An arginine on a target helix was the most distinctive residue of this site: in the starting model it met an acid, an aromatic ring and the binder's backbone all at once. The target was metallopeptidase toxin 3 from Aliiruegeria, possibly a single domain of it, and the binder was a 76-residue minibinder. Structures and outcomes alike were computed, not measured: each effect on binding was judged from how a structure prediction model rated the interface.

Target sequence: MMVSQKMKTSYPKLSAWIYDNLAKVPKNKKVFDAFVKYTEQKRGDMRAMLTTCSPTPIVDCRAMENANGEFSGGTDPNRVYIDVGICEKFEKSASDAKDPRMHILLESTLLHEMVHWGDWKDGKDQEYEEGKEFEKEAYGKDINRYW

Starting binder sequence: MTEEELNKILDPLFKQMAKNKKNGIVPGDGEKPNEAQKKMHELVKSLSEKDFAKAFKVSQRLRKKYEKKYGVKFIY

Predicted starting complex, target first:
């Protein structure tokens, strides 16, 4: 995974955490099996995307009102976004940066948006809640902010 | 593949990636990966589950080795 220059500059701790922790996802069979299923991409391609420098998608951040993440294939097909409120909390609070609830939120949010990215690559209609279906299969529930 | 065979393949890739990073030769946002990064990507893409687990272990060791040697961090 690549992280945007904005993320590396503004949120260096979060950027390092993302790089290290997405690379571990393929070792989590339940989560990774669901991710491959819902992206409808080849398993080897998804493994390489999460564990190496891949130019697409890039992880970036932006302000959002009522969402943890975003993917908008029609306007930016090469980026997935995390809400800056989450990024700020991770970066500025050591206790939140260590919190398992923050870790699952970040992982689930990024993989959820990458499901939409995978569906967009296949030319599929994204009006369906496949990201939420992924989360239920991977984690047993929708993942929300603990604050 | 054995961990030794994987190390022979991965070591020069991590070395080149660290040298590139130290010299400011890294892809910008939306730019294509350099040659060492492409080779790493294609290798990982082709590995079996068992070989990937070994490659991941070897890669964590090689990452630490070359981050220390060249004073860089592998964050892209």

The arginine is Arg47 of the target. Around it, binder helix 3 supplied Glu49, which formed salt bridges with the target's Arg43 and Arg47, and Phe52, which lay against Pro26, Arg47 and Thr51. Binder helix 2 supplied Val44 and Lys45, the latter paired with the target's Asp45. At the far edge, the binder's loop residue Asp29 engaged Gln5 and Arg79, while its C-terminal Ile75 and Tyr76 lay near the target's Lys8 and Tyr19. Each mutant below was built on the incumbent, the best design up to that point.

## p.Glu49Asp/p.Tyr76Phe

This mutant, with one edit in helix 3 and one at the C-terminus, was predicted to bind better than the starting design, and it became the incumbent. Asp49 kept both salt bridges, to the target's Arg43 and Arg47. Phe76 kept its backbone pairing with Val3 and its contacts with Tyr19 and Cys53. The old hydroxyl had made no listed hydrogen bond, so losing it may have cost little, but the unchanged contacts did not explain the gain or divide it between the edits.

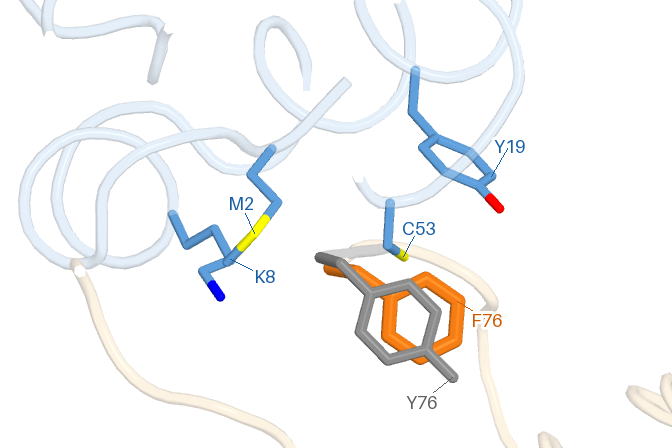
Close-up of p.Tyr76Phe, with the old side chain in gray, the new one in orange and the target's Met2, Lys8, Tyr19 and Cys53 in blue. Dashes in these pictures mark polar contacts in a single prediction; the text counts only contacts that most of the models share.

## p.Val44Pro/p.Phe52Leu

The pair was predicted to be strongly damaging, and the incumbent was kept. In the incumbent, Val44 on helix 2 touched the target's Arg47, Ala48 and Thr52, and Phe52 on helix 3 covered Pro26, Arg47 and Thr51. The mutant could not be placed on the target with confidence, so its new contacts could not be read. Proline is a poor fit within a helix, which may have contributed; the share due to the smaller Leu52 was not separable.

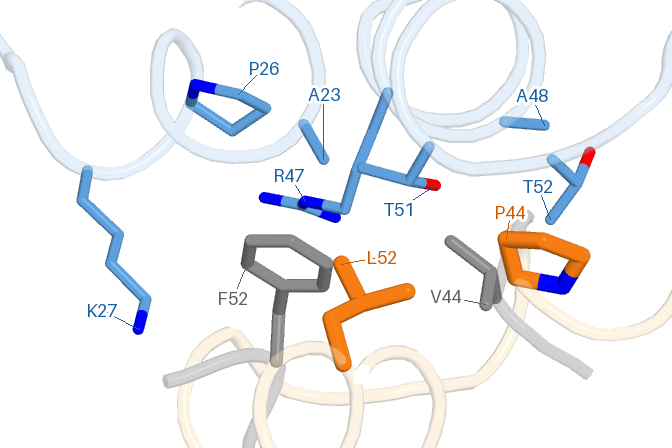
Close-up of p.Val44Pro and p.Phe52Leu near the target's Ala23, Pro26, Lys27, Arg47, Ala48, Thr51 and Thr52.

## p.His41Arg/p.Phe56Leu

These edits, in helices 2 and 3, were predicted to be tolerated: the score hardly moved, and the incumbent stayed in place. Arg41 gave up His41's contact with the target's Ala48 and hydrogen bond to Thr52, and touched Cys53 instead. Leu56 still reached Ala23 and Lys24 but no longer Lys27. Elsewhere, Asp29 lost its salt bridge with Arg79, while Gln37 gained a hydrogen bond to the backbone of Thr52. Gains and losses may simply have offset each other.

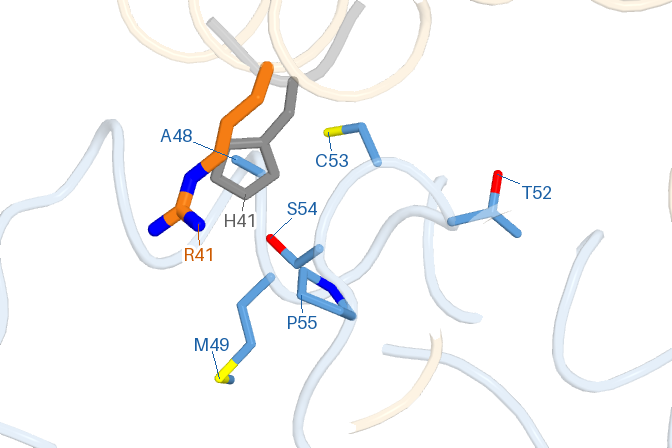
Close-up of p.His41Arg near the target's Ala48, Met49, Thr52, Cys53, Ser54 and Pro55.

## p.Gln37Ala/p.Phe76Trp

Predicted affinity decreased sharply with this mutant, which was not carried forward. On helix 2, Gln37 had rested against the target's Cys53, a contact the short Ala37 almost entirely lost. At the C-terminus, Trp76 still met Tyr19 and Cys53, but the backbone pairing with Val3 was gone. Asp29 also lost its salt bridge with Arg79. The larger indole may have fitted less comfortably than the phenyl ring, although the two edits could not be judged apart.

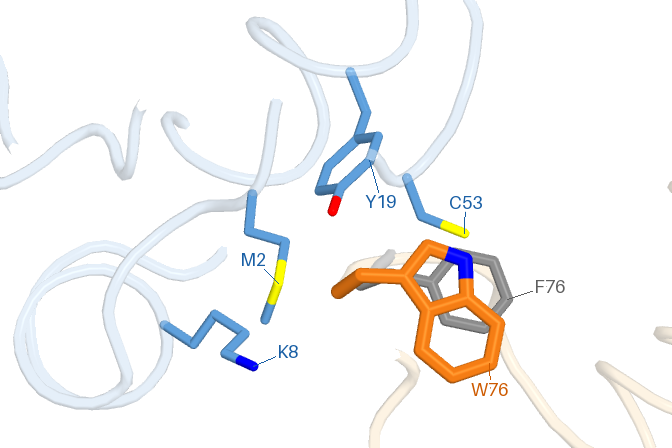
Close-up of p.Phe76Trp near the target's Met2, Lys8, Tyr19 and Cys53.

## p.Gly30Glu/p.Phe52Thr

This mutant was predicted to diminish binding greatly, leaving the incumbent unchanged. Gly30, in the loop before helix 2, had made only marginal contact with the target's Ile58. Phe52 had covered Pro26, Arg47 and Thr51. No reliable placement of the mutant emerged, so neither new side chain could be assigned a contact. Thr52 is much smaller than phenylalanine and has no ring, a likely handicap on that surface, but Glu30 may have contributed too.

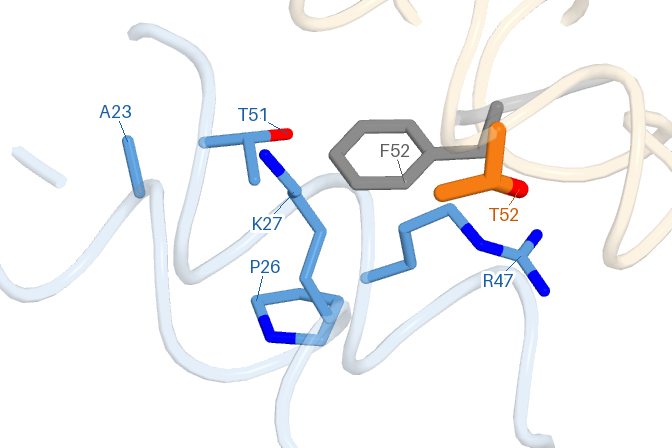
Close-up of p.Phe52Thr, with the variant laid onto the earlier design's pose, near the target's Ala23, Pro26, Lys27, Arg47 and Thr51.

## p.Asp29Gly/p.Phe56Met

The double edit was predicted to be severely damaging and was dropped. Asp29 had held the target's Arg79 by a salt bridge and the backbone of Gln5 by a hydrogen bond; Gly29, having no side chain, could do neither. Met56 found no stable contact where Phe56 had met Ala23, Lys24 and Lys27. The binder shifted on the target, and its Glu31 took over the hydrogen bond to Gln5. That left the charge of Arg79 without its partner, a plausible part of the loss.

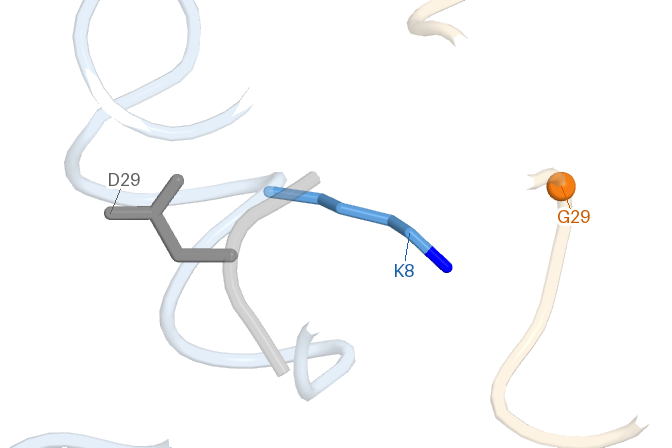
Close-up of p.Asp29Gly, with the old binder laid onto the new pose, near the target's Lys8.

## p.Glu31Asp/p.Lys45Thr

Binding was predicted to be much worse, and the incumbent held. Residue 31, in the loop before helix 2, grazed the target's Pro55 both before and after. On helix 2, Lys45 had touched Gly44 and formed a salt bridge with Asp45; Thr45 kept only the contact with Gly44. The hydrogen bond between His41 and Thr52 also disappeared. Threonine carries no charge to answer Asp45, which probably hurt, though the effect was measured only for the pair.

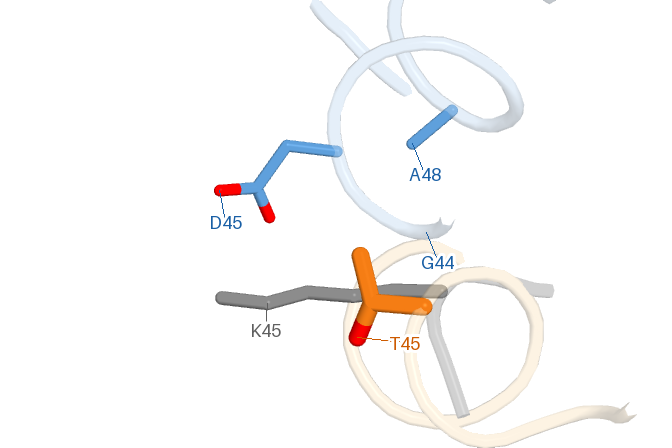
Close-up of p.Lys45Thr near the target's Gly44, Asp45 and Ala48.

## p.Lys45Ala/p.Arg63Phe

Here too the edits came together, and the mutant was predicted to bind far worse than the incumbent, which remained. Ala45 still touched the target's Gly44 but lost the salt bridge with Asp45. On helix 3, Arg63 had met Tyr19 and paired with Asp20, whereas Phe63 made no lasting contact. His41 switched its hydrogen bond from Thr52 to Asp45. Two positive charges facing target acids had been removed, a reasonable explanation for the drop, without showing which mattered more.

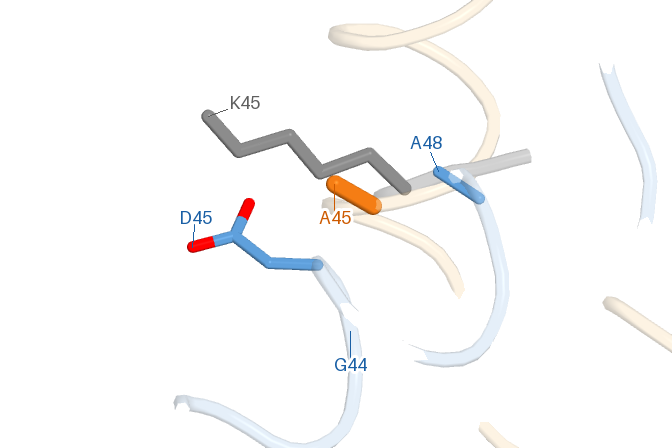
Close-up of p.Lys45Ala near the target's Gly44, Asp45 and Ala48.

## p.Leu47Tyr/p.Phe74Ile

The mutant was predicted to be highly damaging, so the incumbent carried on. Residue 47, in the loop between helices 2 and 3, bonded to the target's Arg47 through its backbone, and Tyr47 preserved this. Phe74, near the C-terminus, had lain against Tyr19; Ile74 made no steady contact. Arg63 also lost its contact with Tyr19. Replacing a ring with a smaller aliphatic group may have weakened the fit there, but a cost from Tyr47 could not be excluded.

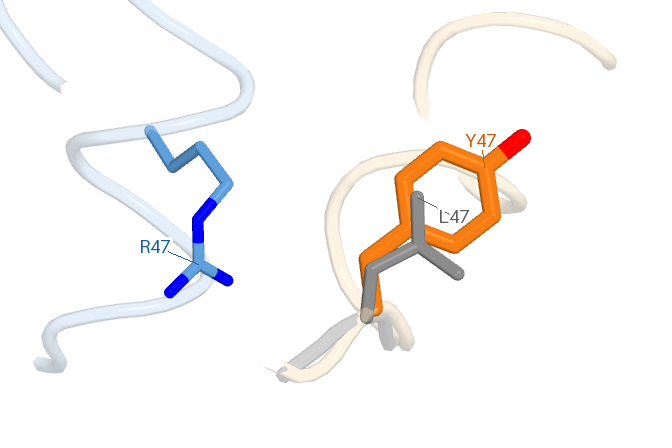
Close-up of p.Leu47Tyr near the target's Arg47.

## p.Gln37Thr/p.His41Thr

Predicted affinity fell by a large margin, and neither helix 2 edit was kept. Thr37 still touched the target's Cys53. Thr41 retained the hydrogen bond to Thr52 but was too short to keep His41's contact with Ala48. At the C-terminus, Ile75 moved away from Lys8 and Ser15 and toward Tyr19. These modest changes did not explain so large a loss.

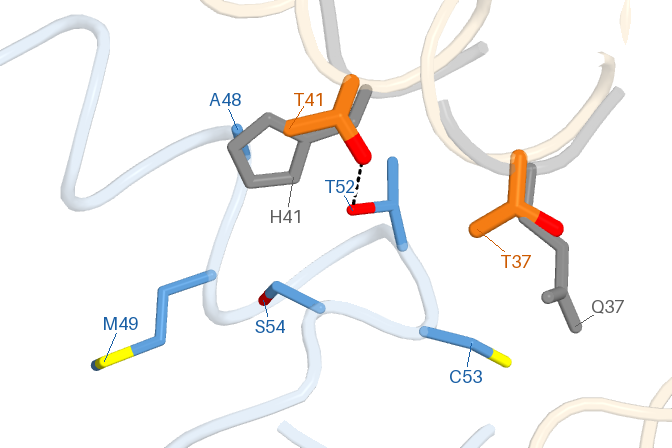
Close-up of p.His41Thr and p.Gln37Thr near the target's Ala48, Met49, Thr52, Cys53 and Ser54.

## p.Lys45Gln/p.Leu47Glu

This mutant was predicted to bind worse, a plain loss but not an extreme one, and the incumbent survived. Gln45 kept a hydrogen bond to the target's Asp45 but gave up the salt bridge and the contact with Gly44. Glu47 kept the backbone bond to Arg47. Farther off, Asp29 lost its salt bridge with Arg79. A neutral amide probably answered Asp45 less well than lysine's charge, with the contribution of Glu47 unresolved.

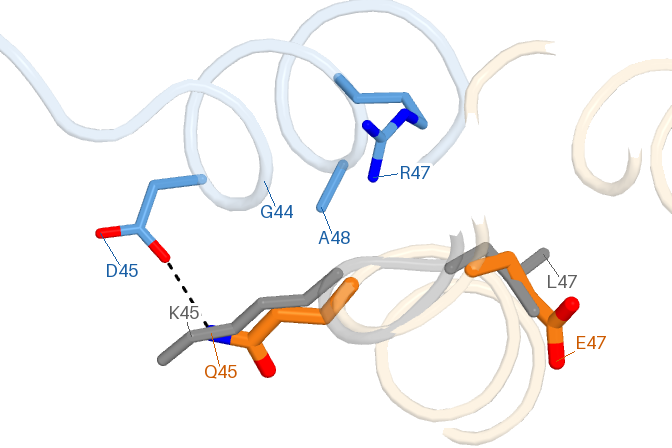
Close-up of p.Lys45Gln and p.Leu47Glu near the target's Gly44, Asp45, Arg47 and Ala48.

## p.Lys32Pro/p.Met40Glu

The pair was predicted to boost binding strongly, and it became the new incumbent. Residue 32, in the loop before helix 2, had no steady contact with the target as lysine or as proline. On helix 2, Glu40 touched Thr52 just as Met40 had. Pro27 gained a contact with Met2, while Arg63 lost its contact with Tyr19 but not its salt bridge with Asp20. The contacts did not account for so large a gain, nor did they show which edit produced it.

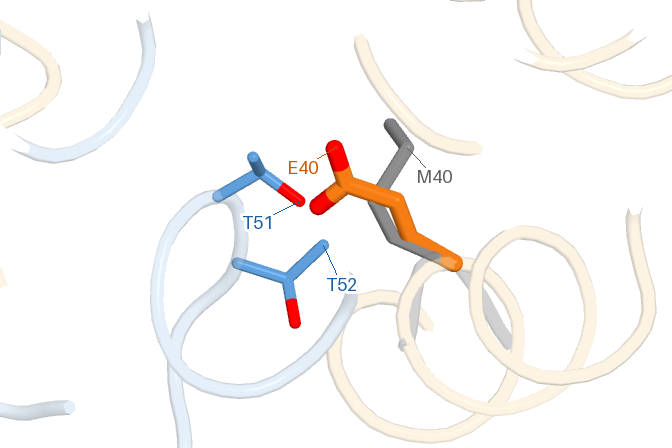
Close-up of p.Met40Glu near the target's Thr51 and Thr52.

## p.Asp29Phe/p.Phe76Gln

On the new incumbent, this mutant was predicted to be severely damaging and was discarded. Phe29 abandoned the target's Gln5 and Arg79 and settled against Val3, Lys8, Ser15 and Tyr19. Gln76 kept none of Phe76's contacts with Val3, Tyr19 and Cys53, and Ile75 lost Lys8 and Ser15. The hydrophobic ring at position 29 could not replace the acid's pairing with Arg79, one likely cause among several.

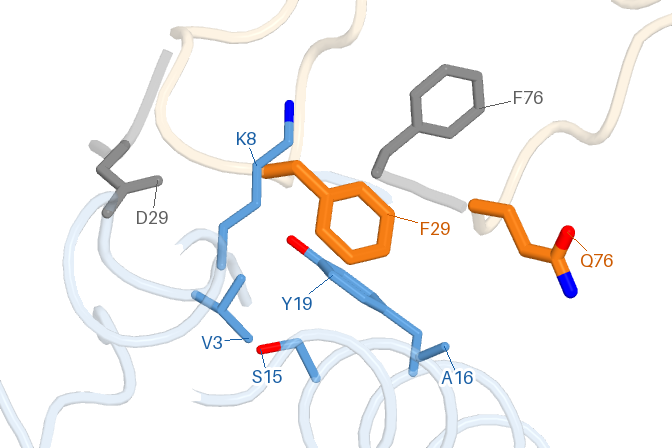
Close-up of p.Asp29Phe and p.Phe76Gln, with the old binder laid onto the new pose, near the target's Val3, Lys8, Ser15, Ala16 and Tyr19.

## p.Glu31Asp/p.Phe76Leu

No real change in binding was predicted; the mutant was tolerated, and the incumbent was retained. Asp31 brushed the target's Met2 and Pro55 as Glu31 had. Leu76 left Val3, Tyr19 and Cys53 and rested on Lys8 and Pro12 instead, while Ile75 lost its contacts with Lys8 and Ser15. Leucine is still hydrophobic, which may have helped it find an acceptable alternative.

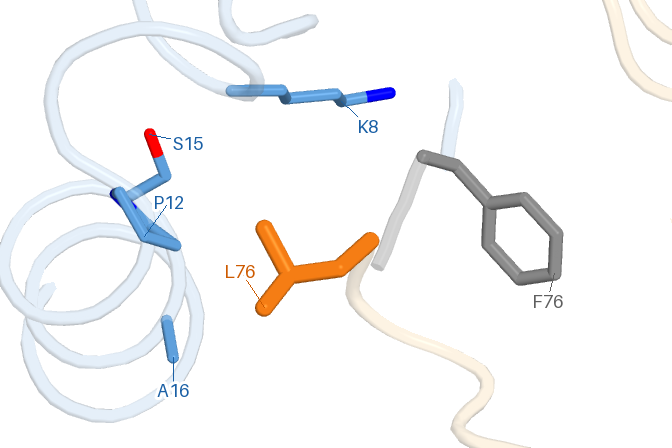
Close-up of p.Phe76Leu, with the old binder laid onto the new pose, near the target's Lys8, Pro12, Ser15 and Ala16.

## p.Glu40Lys/p.His41Trp

These neighboring helix 2 edits were predicted to diminish binding greatly, and the incumbent was not replaced. Lys40 touched the target's Thr52, as Glu40 had. Trp41 stayed against Ala48 but lost the hydrogen bond to Thr52. Pro27 also lost Met2. Because the contact at position 40 survived, its reversed charge may have mattered more than its reach, but the bulky Trp41 was an equally possible cause.

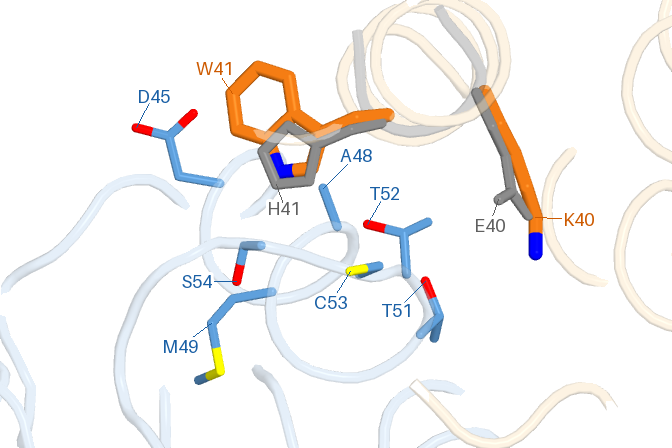
Close-up of p.His41Trp and p.Glu40Lys near the target's Asp45, Ala48, Met49, Thr51, Thr52, Cys53 and Ser54.

## p.Phe52Ala/p.Ile75Tyr

Predicted affinity decreased plainly, and the incumbent stood. Ala52 touched only the target's Arg47, losing Pro26 and Thr51. Tyr75 kept Tyr19 but lost Lys8, Ser15 and Ala16. The backbone bond from Leu47 to Arg47 vanished as well. Alanine's small size probably left the surface around Arg47 poorly covered, while Tyr75 may have added to the loss.

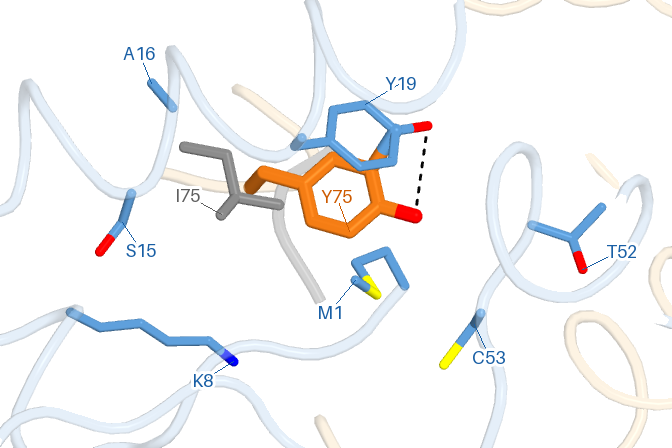
Close-up of p.Ile75Tyr near the target's Met1, Lys8, Ser15, Ala16, Tyr19, Thr52 and Cys53.

## The best design

The best design carried p.Lys32Pro, p.Met40Glu, p.Glu49Asp and p.Tyr76Phe, and was predicted to bind far better than the starting design.

Final binder sequence: MTEEELNKILDPLFKQMAKNKKNGIVPGDGEPPNEAQKKEHELVKSLSDKDFAKAFKVSQRLRKKYEKKYGVKFIF

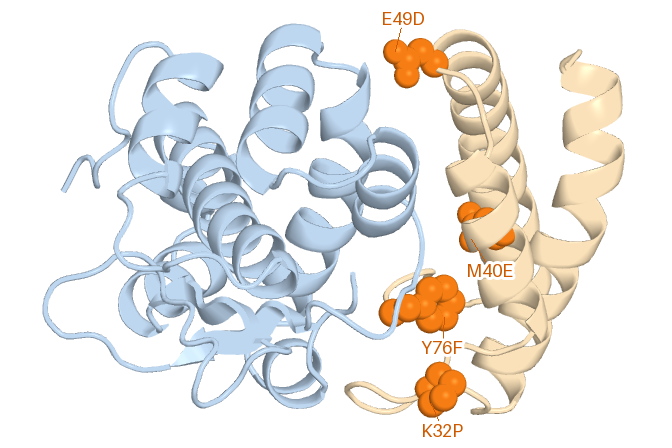
The whole final complex, with the target in pale blue, the binder in pale orange and the side chains that differ from the start as orange spheres.

## What this target wanted from a binder

The predictions favored charges matched to the target's own. An acid at binder position 49 suited Arg43 and Arg47, and both Glu and Asp made those salt bridges. Asp29 suited Arg79 and Gln5; Gly and Phe there both came with large losses. Lys45 suited Asp45, and Thr, Ala and Gln all lost the salt bridge in mutants that scored lower. Arg63 paired with Asp20, though only Phe was tried in its place.

They also favored hydrophobic side chains of the right size. Phe52 covered Pro26, Arg47 and Thr51, and Leu, Thr and Ala all appeared in weaker mutants. At position 76, Phe was the best choice seen and Leu was tolerated, while Trp and Gln accompanied large losses. Ile75 reached more of the target than Tyr75 did.

On helix 2, Gln37 and His41 were best left alone, although Arg41 was tolerated alongside Leu56. Glu40 and Pro32 arrived together with a large predicted gain, so their separate worth remained unknown. At position 47 the useful bond came from the backbone and outlasted changes of side chain, yet both mutants altered there scored lower.

The changes to avoid were proline at position 44, small or polar replacements for Phe52, and loss of charge at positions 29 and 45. Nearly all of this rests on paired edits, so each lesson is a predicted preference, not a proven rule.